# Refining a minibinder against a bacterial 2Fe-2S domain

A lone tryptophan marks one side of the binding site on this target, a bacterial 2Fe-2S iron-sulfur cluster binding domain-containing protein. Around it lie a methionine, several acidic residues and a run of surface loops. The binder was a helical miniprotein of 84 residues.

Target sequence: MADDTIQLEVDLDGAHHTLACGRNEPLLTAMLRLGLKAPHSCRMGECGTCMCTLLEGKVHLRNNEVLDPDDLAQGWILACQAIADTPTVKVKFPD

Starting binder sequence: SEMRRARLRHAALFSIGMHAKKAMKLIPGYEGSAEEFYRITRIVRESLEKEPKSVRPVALELLDGISFDELLRLVADYDRAVNQ

Folding the sequences together gives this model.
């Protein structure tokens, strides 16, 4: 089914990527499946290695043991736990 | 909590390694001299403002007094995290 995905835009190391991401697929999983070298370690919401900022769209986090409410209010997310809630999501990793 | 503090310290150390790696790429012909070490740590300190508010003060404290060997180990940790 061609419409089971959302459009994920990723700013990583000054490069811009556009990917198809499954509607229930963590953003990090899609990035790694398509060969992006996004930083990660635990993939469980516990270490913060995959943290990035949400520039467009909405996500929810399955688990979050690192980012506090002020971080979330500033748009920080954990890519390994983030599930898209909108048809387009754009994120930026620190550079 | 003590667990949360440990997780923040881990995130802070990772951030230092990441920015150190990127700073090293900005120095053509990097040889690891004391002057290059100072320059890298200054760049890392400036780059830490890009990190979450909960992580930044922890990372700045850890960067203060960091040794060259520790910095290199953090860079290696970053390399592993992006090449898995």
């Amino acid at each position: 089914m061609a419409d089971d995905t959302i459009q994920l835009e990723v700013d990583l190391d000054g490069a811009h990527h556009t990917l198809a991401c499954g509607r229930n697929e963590p953003l990090l999983t899609a990035m790694l499946r398509l060969g992006l070298k996004a930083p990660h370690s635990c993939r469980m919401g516990e270490c913060g290695t995959c943290m990035c900022t949400l520039l467009e769209g909405k996500v929810h986090l399955r688990n979050n043991e690192v980012l506090d409410p002020d971080d979330l209010a500033q748009g920080w997310i954990l890519a390994c736990q983030a599930i898209a809630d909108t048809p387009t999501v754009k994120v930026k990793f620190p550079d | 909590s003590e667990m949360r503090r440990a997780r923040l310290r881990h995130a802070a150390l990772f951030s230092i390694g990441m920015h150190a790696k990127k700073a090293m790429k900005l120095i053509p012909g990097y040889e690891g001299s004391a002057e290059e070490f100072y320059r890298i740590t200054r760049i890392v300190r400036e780059s830490l403002e890009k990190e979450p508010k909960s992580v930044r003060p922890v990372a700045l404290e850890l960067l203060d007094g960091i040794s060259f060997d520790e910095l290199l180990r953090l860079v290696a940790d970053y390399d592993r995290a992006v090449n898995q």

Every structure and outcome described here came from computation, not from measurements of binding. Each trial altered the best design so far and was compared with it, and all substitutions were in the binder.

## Trial 1: K22A

K22, in the binder's first helix, formed a salt bridge with target D13 and rested against D95. According to the structural model, shortening it to alanine decreased binding. The variant could not be placed reliably on the target, probably because alanine lacked the reach and charge to engage those aspartates. K22 stayed.

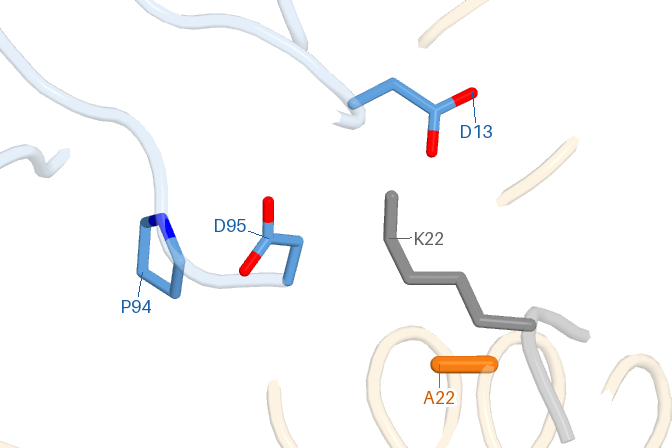
K22A beside target D13, P94 and D95, with the old side chain in gray, the new one in orange and target residues in blue. These views use one predicted model apiece and draw its polar contacts as dashes; the discussion ignores those that don't recur across predictions.

## Trial 2: P52F

P52, in the loop before the binder's third helix, nestled against target M51, D71 and W76. Of the two, the starting design and the P52F variant, the better predicted binder was by far the starting design. No dependable arrangement emerged for the variant. Phenylalanine might seem a good partner for tryptophan, but proline's compact ring and restricted backbone may have mattered more.

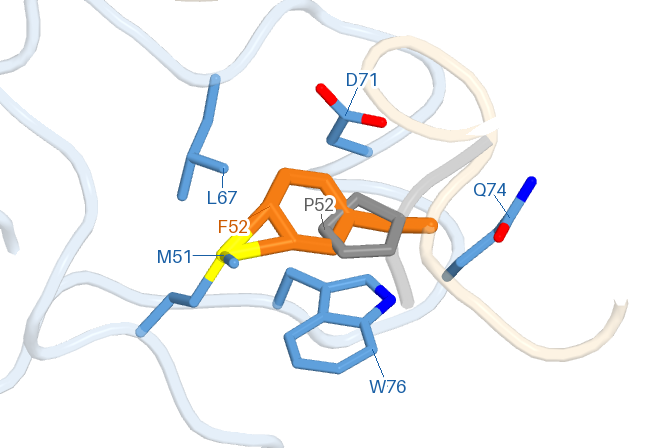
P52F with target M51, L67, D71, Q74 and W76.

## Trial 3: S47K

S47, in the binder's second helix, had no consistent contact with the target. With S47K, the binder appeared in the model to bind more tightly. The lysine only grazed target D95, while hydrogen bonds from binder K50 to the D95 backbone and from the binder A81 backbone to target H40 were lost. These contacts did not explain the gain, though extra positive charge near the target's acidic C-terminus may have helped. S47K was carried forward.

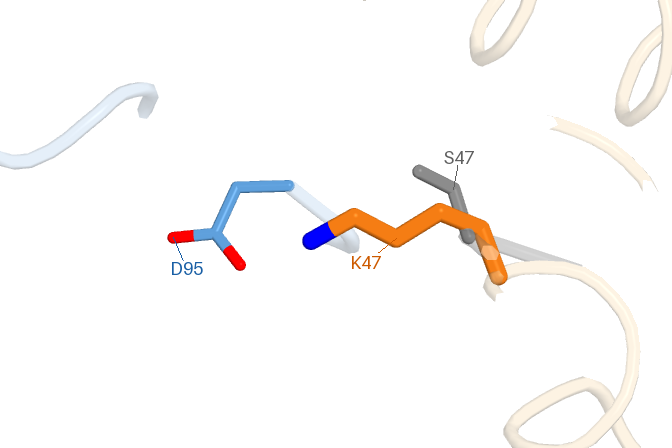
S47K near target D95.

## Trial 4: R7Y and E51F

R7, in the binder's first helix, formed salt bridges with target E46 and E65, hydrogen-bonded to the E46 backbone and touched V66. Binder E51, in the loop, lightly brushed target M51, W76 and P94. Relative to the best design so far, R7Y with E51F made the predicted interaction weaker, and neither was kept.

Y7 still lay against both glutamates, but without the salt bridges or hydrogen bond, and F51 met target M51 and P94. Binder A11 gained a backbone hydrogen bond with target C47, while binder K22, K53 and A81 lost contacts. Losing arginine's charge was a plausible cause, but the two substitutions could not be judged separately.

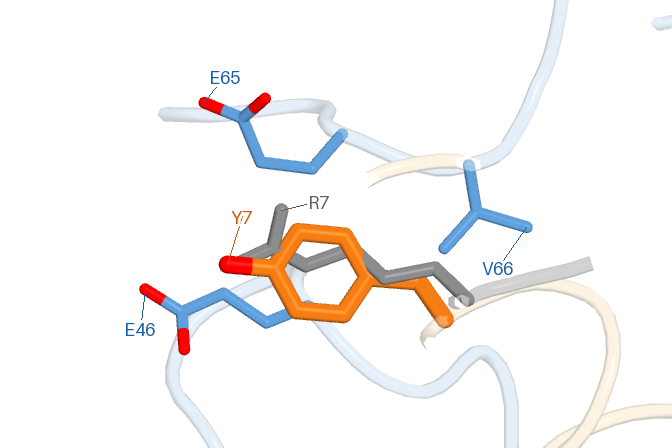
R7Y with target E46, E65 and V66.

## Trial 5: M18F

M18, in the binder's first helix, leaned on target P94. According to the structural model, M18F reduced binding, and the variant's position on the target became uncertain. A flexible methionine may have fitted against the proline more easily than a rigid aromatic ring could. M18 remained.

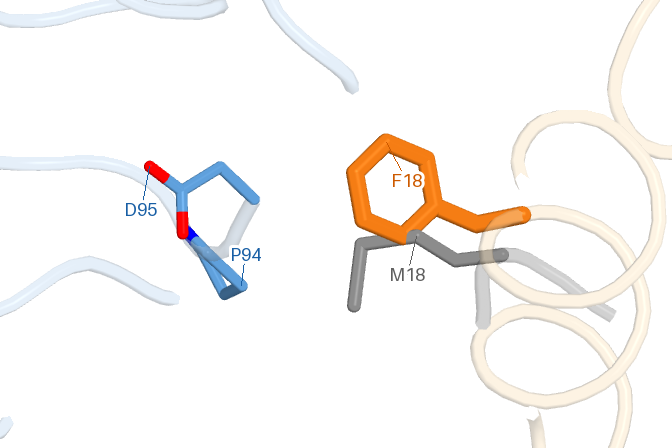
M18F beside target P94 and D95.

## Trial 6: P52Y and R56S

Binder P52 now touched target L67 as well as M51, D71 and W76, while R56, in the third helix, just reached target Q74. Between the best design so far and the variant with P52Y and R56S, the prediction strongly favored the former. The variant had no trustworthy bound structure. P52F alone had fared similarly, which cast suspicion on the tyrosine, although R56S could have contributed.

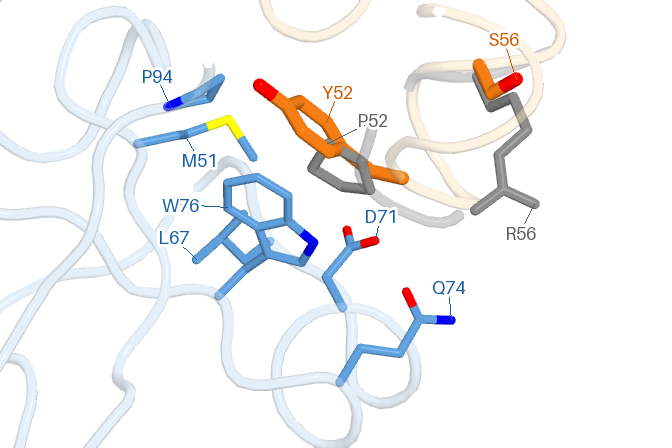
P52Y and R56S with target M51, L67, D71, Q74, W76 and P94.

## Trial 7: P52Q

Here glutamine replaced the binder proline that sat against target M51, L67, D71 and W76. With P52Q, the modelled binder appeared to bind far less tightly, and no clear binding mode was found. Since a flexible polar side chain did as poorly as the aromatic ones, the patch probably called for proline's particular shape or its hold on the loop.

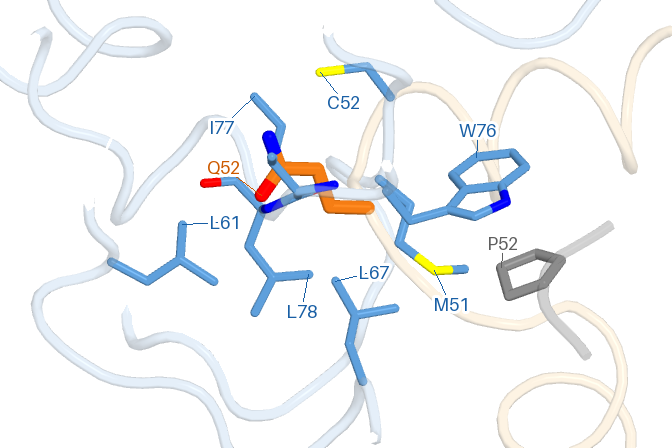
P52Q, laid onto the earlier design's pose, with target M51, C52, L61, L67, W76, I77 and L78.

## Trial 8: R7E and M18W

This pair replaced the binder arginine bridging target E46 and E65 and the methionine resting on target P94. Relative to the best design so far, R7E with M18W made the computed interaction much weaker, leaving no credible placement. Glutamate would be expected to repel the target's glutamates, and tryptophan repeated the aromatic bulk of M18F. Either or both could have been responsible.

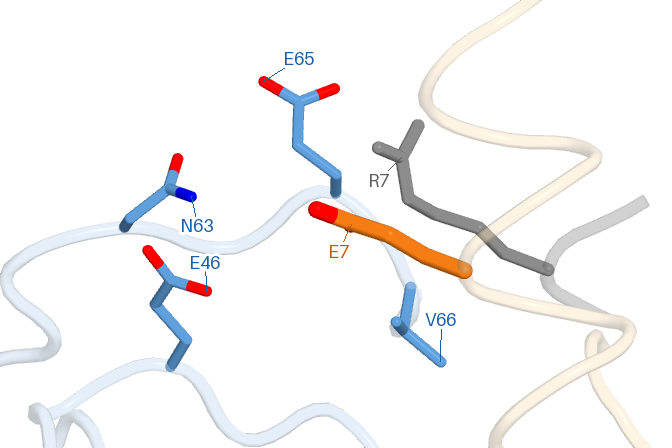
R7E with target E46, N63, E65 and V66.

## Trial 9: R7M and V82N

Binder R7 still paired with target E46 and E65, and V82, in the fourth helix, made a nonpolar contact with target P39. According to the structural model, R7M with V82N greatly decreased binding. The complex was too uncertain for contacts to be read. Methionine offered length without charge, and asparagine put a polar amide where valine had met a proline ring. Both were possible causes, so R7 and V82 stayed.

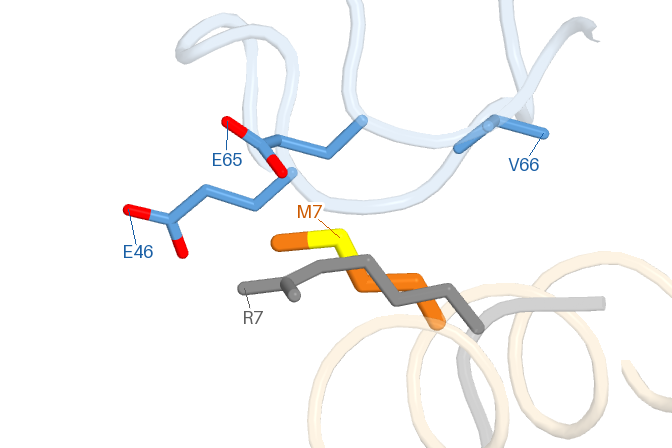
R7M with target E46, E65 and V66.

## Trial 10: P52L and K53P

Next to binder P52 and its patch around target W76, K53 began the third helix. Its backbone hydrogen-bonded to target D71 and Q74, and it also lay against Q74. Of the best design so far and the variant with P52L and K53P, the former was predicted to bind much better. The variant found no convincing fit. Moving the proline along by one residue probably reshaped the turn, and it removed the backbone NH at position 53, but neither substitution was tested alone.

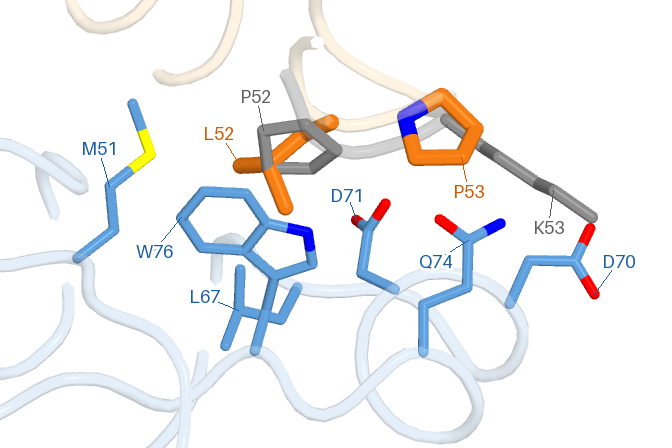
P52L and K53P with target M51, L67, D70, D71, Q74 and W76.

## Trial 11: E51M

Binder E51 made only glancing contact with target M51, W76 and P94. With E51M, the binder was predicted to bind far more tightly. The new methionine settled against all three, and binder K47 gained a hydrogen bond to the target D95 backbone.

A flexible, nonpolar chain probably suited this hydrophobic surface better than a carboxylate, which is costly to bury. The earlier phenylalanine had not engaged W76, though its pairing with R7Y prevented a clean comparison. E51M joined S47K in the best design so far.

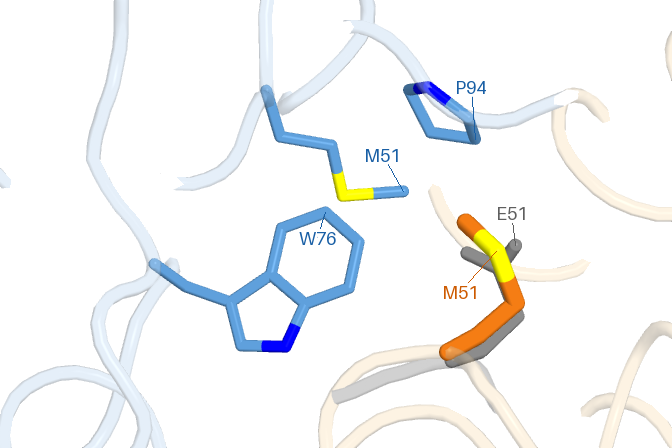
E51M with target M51, W76 and P94.

## Trial 12: A12G

A12, in the binder's first helix, made no lasting contact with the target. Relative to the best design so far, A12G made the predicted interaction much weaker, with no reliable docked structure. No lost contact accounted for this. Glycine favors helices less than alanine does, so it may have loosened the helix presenting R7, F14 and M18. The alanine was kept.

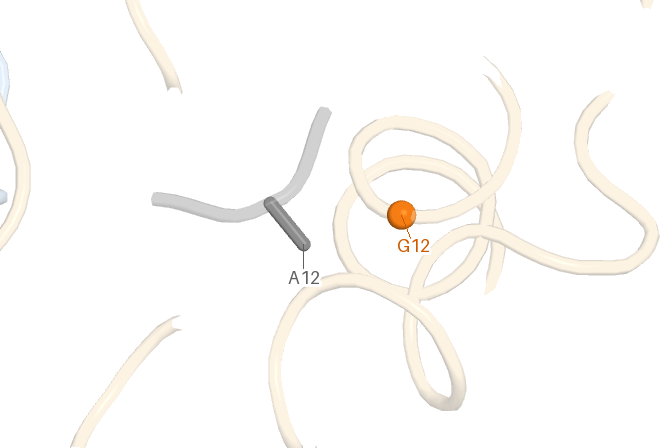
A12G, laid onto the earlier design's pose, with no target residue close enough to be drawn.

## Trial 13: Q84Y

Q84, the binder's last residue, lay against target H40 and hydrogen-bonded to its backbone. According to the structural model, Q84Y sharply decreased binding. The tyrosine hardly reached H40, and the hydrogen bond was gone. Elsewhere, binder R7 gained a salt bridge with target E46, and binder H10 traded a hydrogen bond to the target C47 backbone for simple contact with that residue. Glutamine's amide had probably secured this end of the binder, and Q84 stayed.

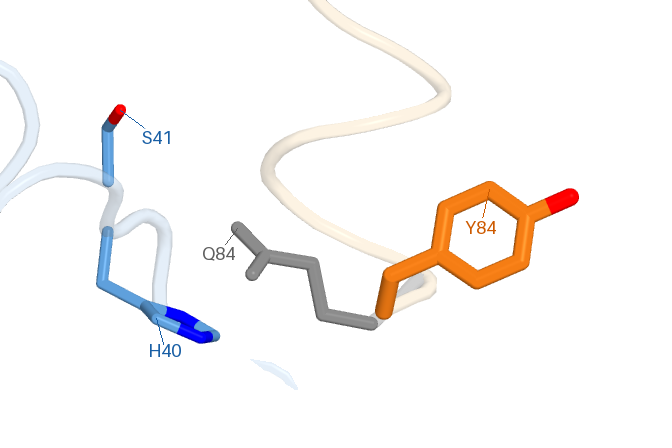
Q84Y beside target H40 and S41.

## Trial 14: S54E

S54, near the start of the binder's third helix, hydrogen-bonded to target D71 through both backbone and side chain. Of the best design so far and the S54E variant, the far better predicted binder was the former. The variant's placement was unresolved. Glutamate removed a small hydrogen-bond donor and probably brought a repelling charge up to D71.

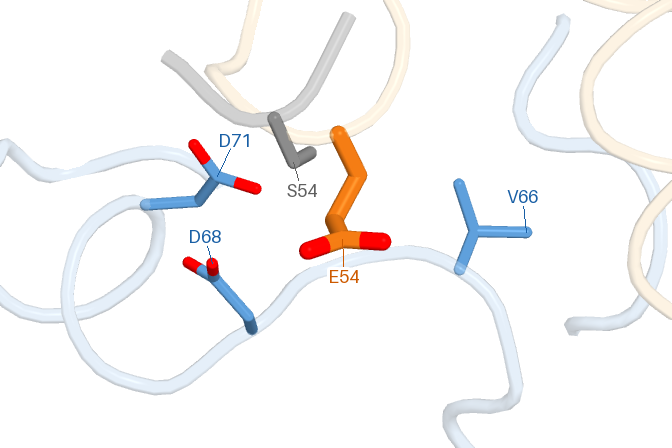
S54E with target V66, D68 and D71.

## Trial 15: Y38F

Y38, in the binder's second helix, had no regular contact with the target. With Y38F, the binder appeared in the model to bind about as tightly as before. Phenylalanine also stayed clear of the target, suggesting that the hydroxyl mattered little to the interface. The substitution was not adopted.

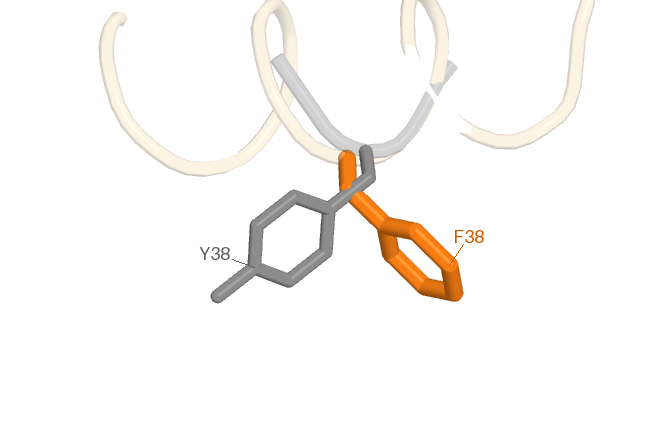
Y38F, with no target residue close enough to be drawn.

## Trial 16: S15V and L60R

S15, in the binder's first helix, skimmed target M51, while L60, in the third, made no persistent target contact. Relative to the best design so far, S15V with L60R made the predicted interaction stronger, and both were carried forward.

V15 made fuller contact with target M51, and R60 remained out of contact. Meanwhile, the binder's own M51 let go of target M51, and binder H10 lost its hydrogen bond to the target C47 backbone. Valine's nonpolar contact was a plausible benefit, but arginine's charge could also have helped near an acidic target, so neither earned sole credit.

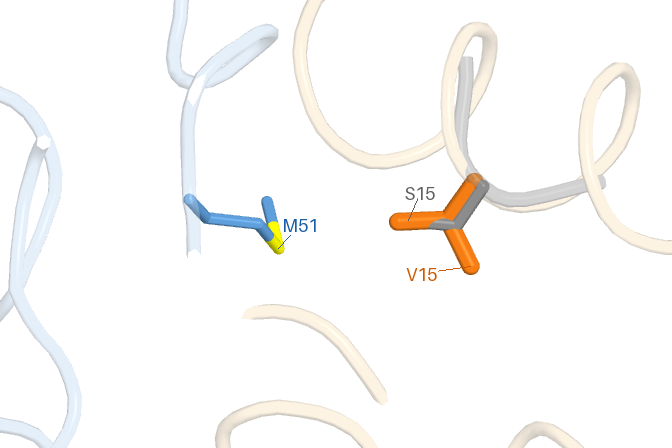
S15V beside target M51.

## Trial 17: R4H and A11S

Both positions lay in the binder's first helix. R4 touched target V66 and hydrogen-bonded to its backbone, and A11 lightly met target C47, M51 and V66. According to the structural model, R4H with A11S decreased binding, and the pair was set aside.

H4 still touched V66 but now hydrogen-bonded to target D68 and the E65 backbone, while S11 bonded to the C47 backbone. These bonds may not have made up for losing arginine's charge and burying a hydroxyl, though the contacts did not settle the cause.

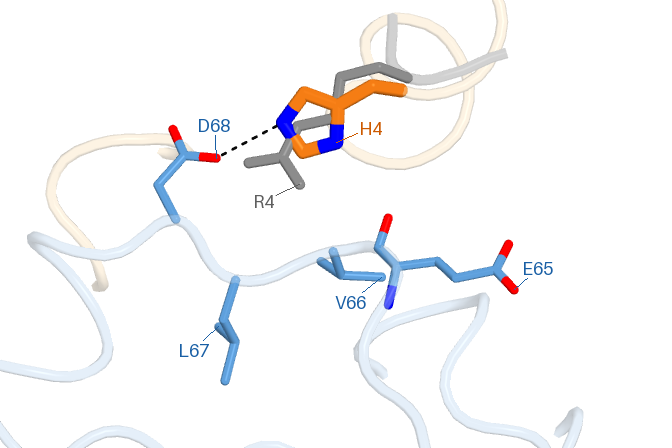
R4H with target E65, V66, L67 and D68.

## The resulting design

The best design overall carried S15V, S47K, E51M and L60R. It was predicted to bind far better than the starting design, with a confidently modelled interface.

Final binder sequence: SEMRRARLRHAALFVIGMHAKKAMKLIPGYEGSAEEFYRITRIVREKLEKMPKSVRPVARELLDGISFDELLRLVADYDRAVNQ

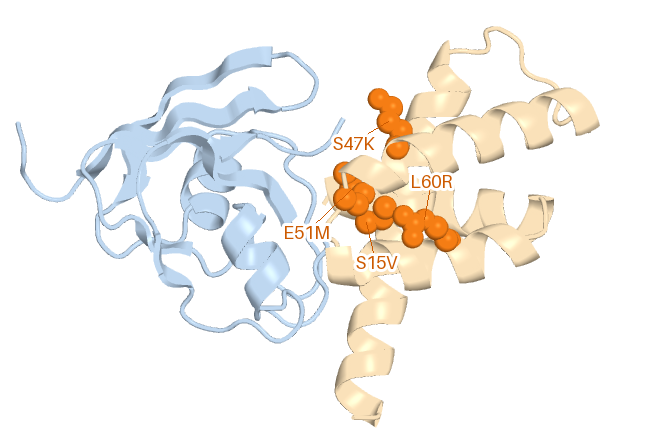
The final complex, with the target in pale blue, the binder in pale orange and the side chains that differ from the start as orange spheres.

## What this target wants from a binder

The predictions favored well-fitted nonpolar side chains across the target's hydrophobic surface. Binder P52 sat against target M51, L67 and W76, and binder M51, the largest gain, covered W76 and P94. Binder V15 met target M51, M18 met P94, and F14 and V82 met P39, although F14 was never varied and positions 15 and 82 changed only in paired trials.

Around that surface, the predictions favored positive charge facing acidic residues: binder R7 at target E46 and E65, K22 at D13 and D95, and K47 near D95. Polar anchors completed the interface, with binder R4 bonding to the target V66 backbone, S54 and the K53 backbone to D71, and Q84 to the H40 backbone.

They disfavored every variant that replaced P52 or R7, as well as aromatic rings at binder positions 18 and 84, glutamate facing the target's acids, and glycine at position 12 in the first helix.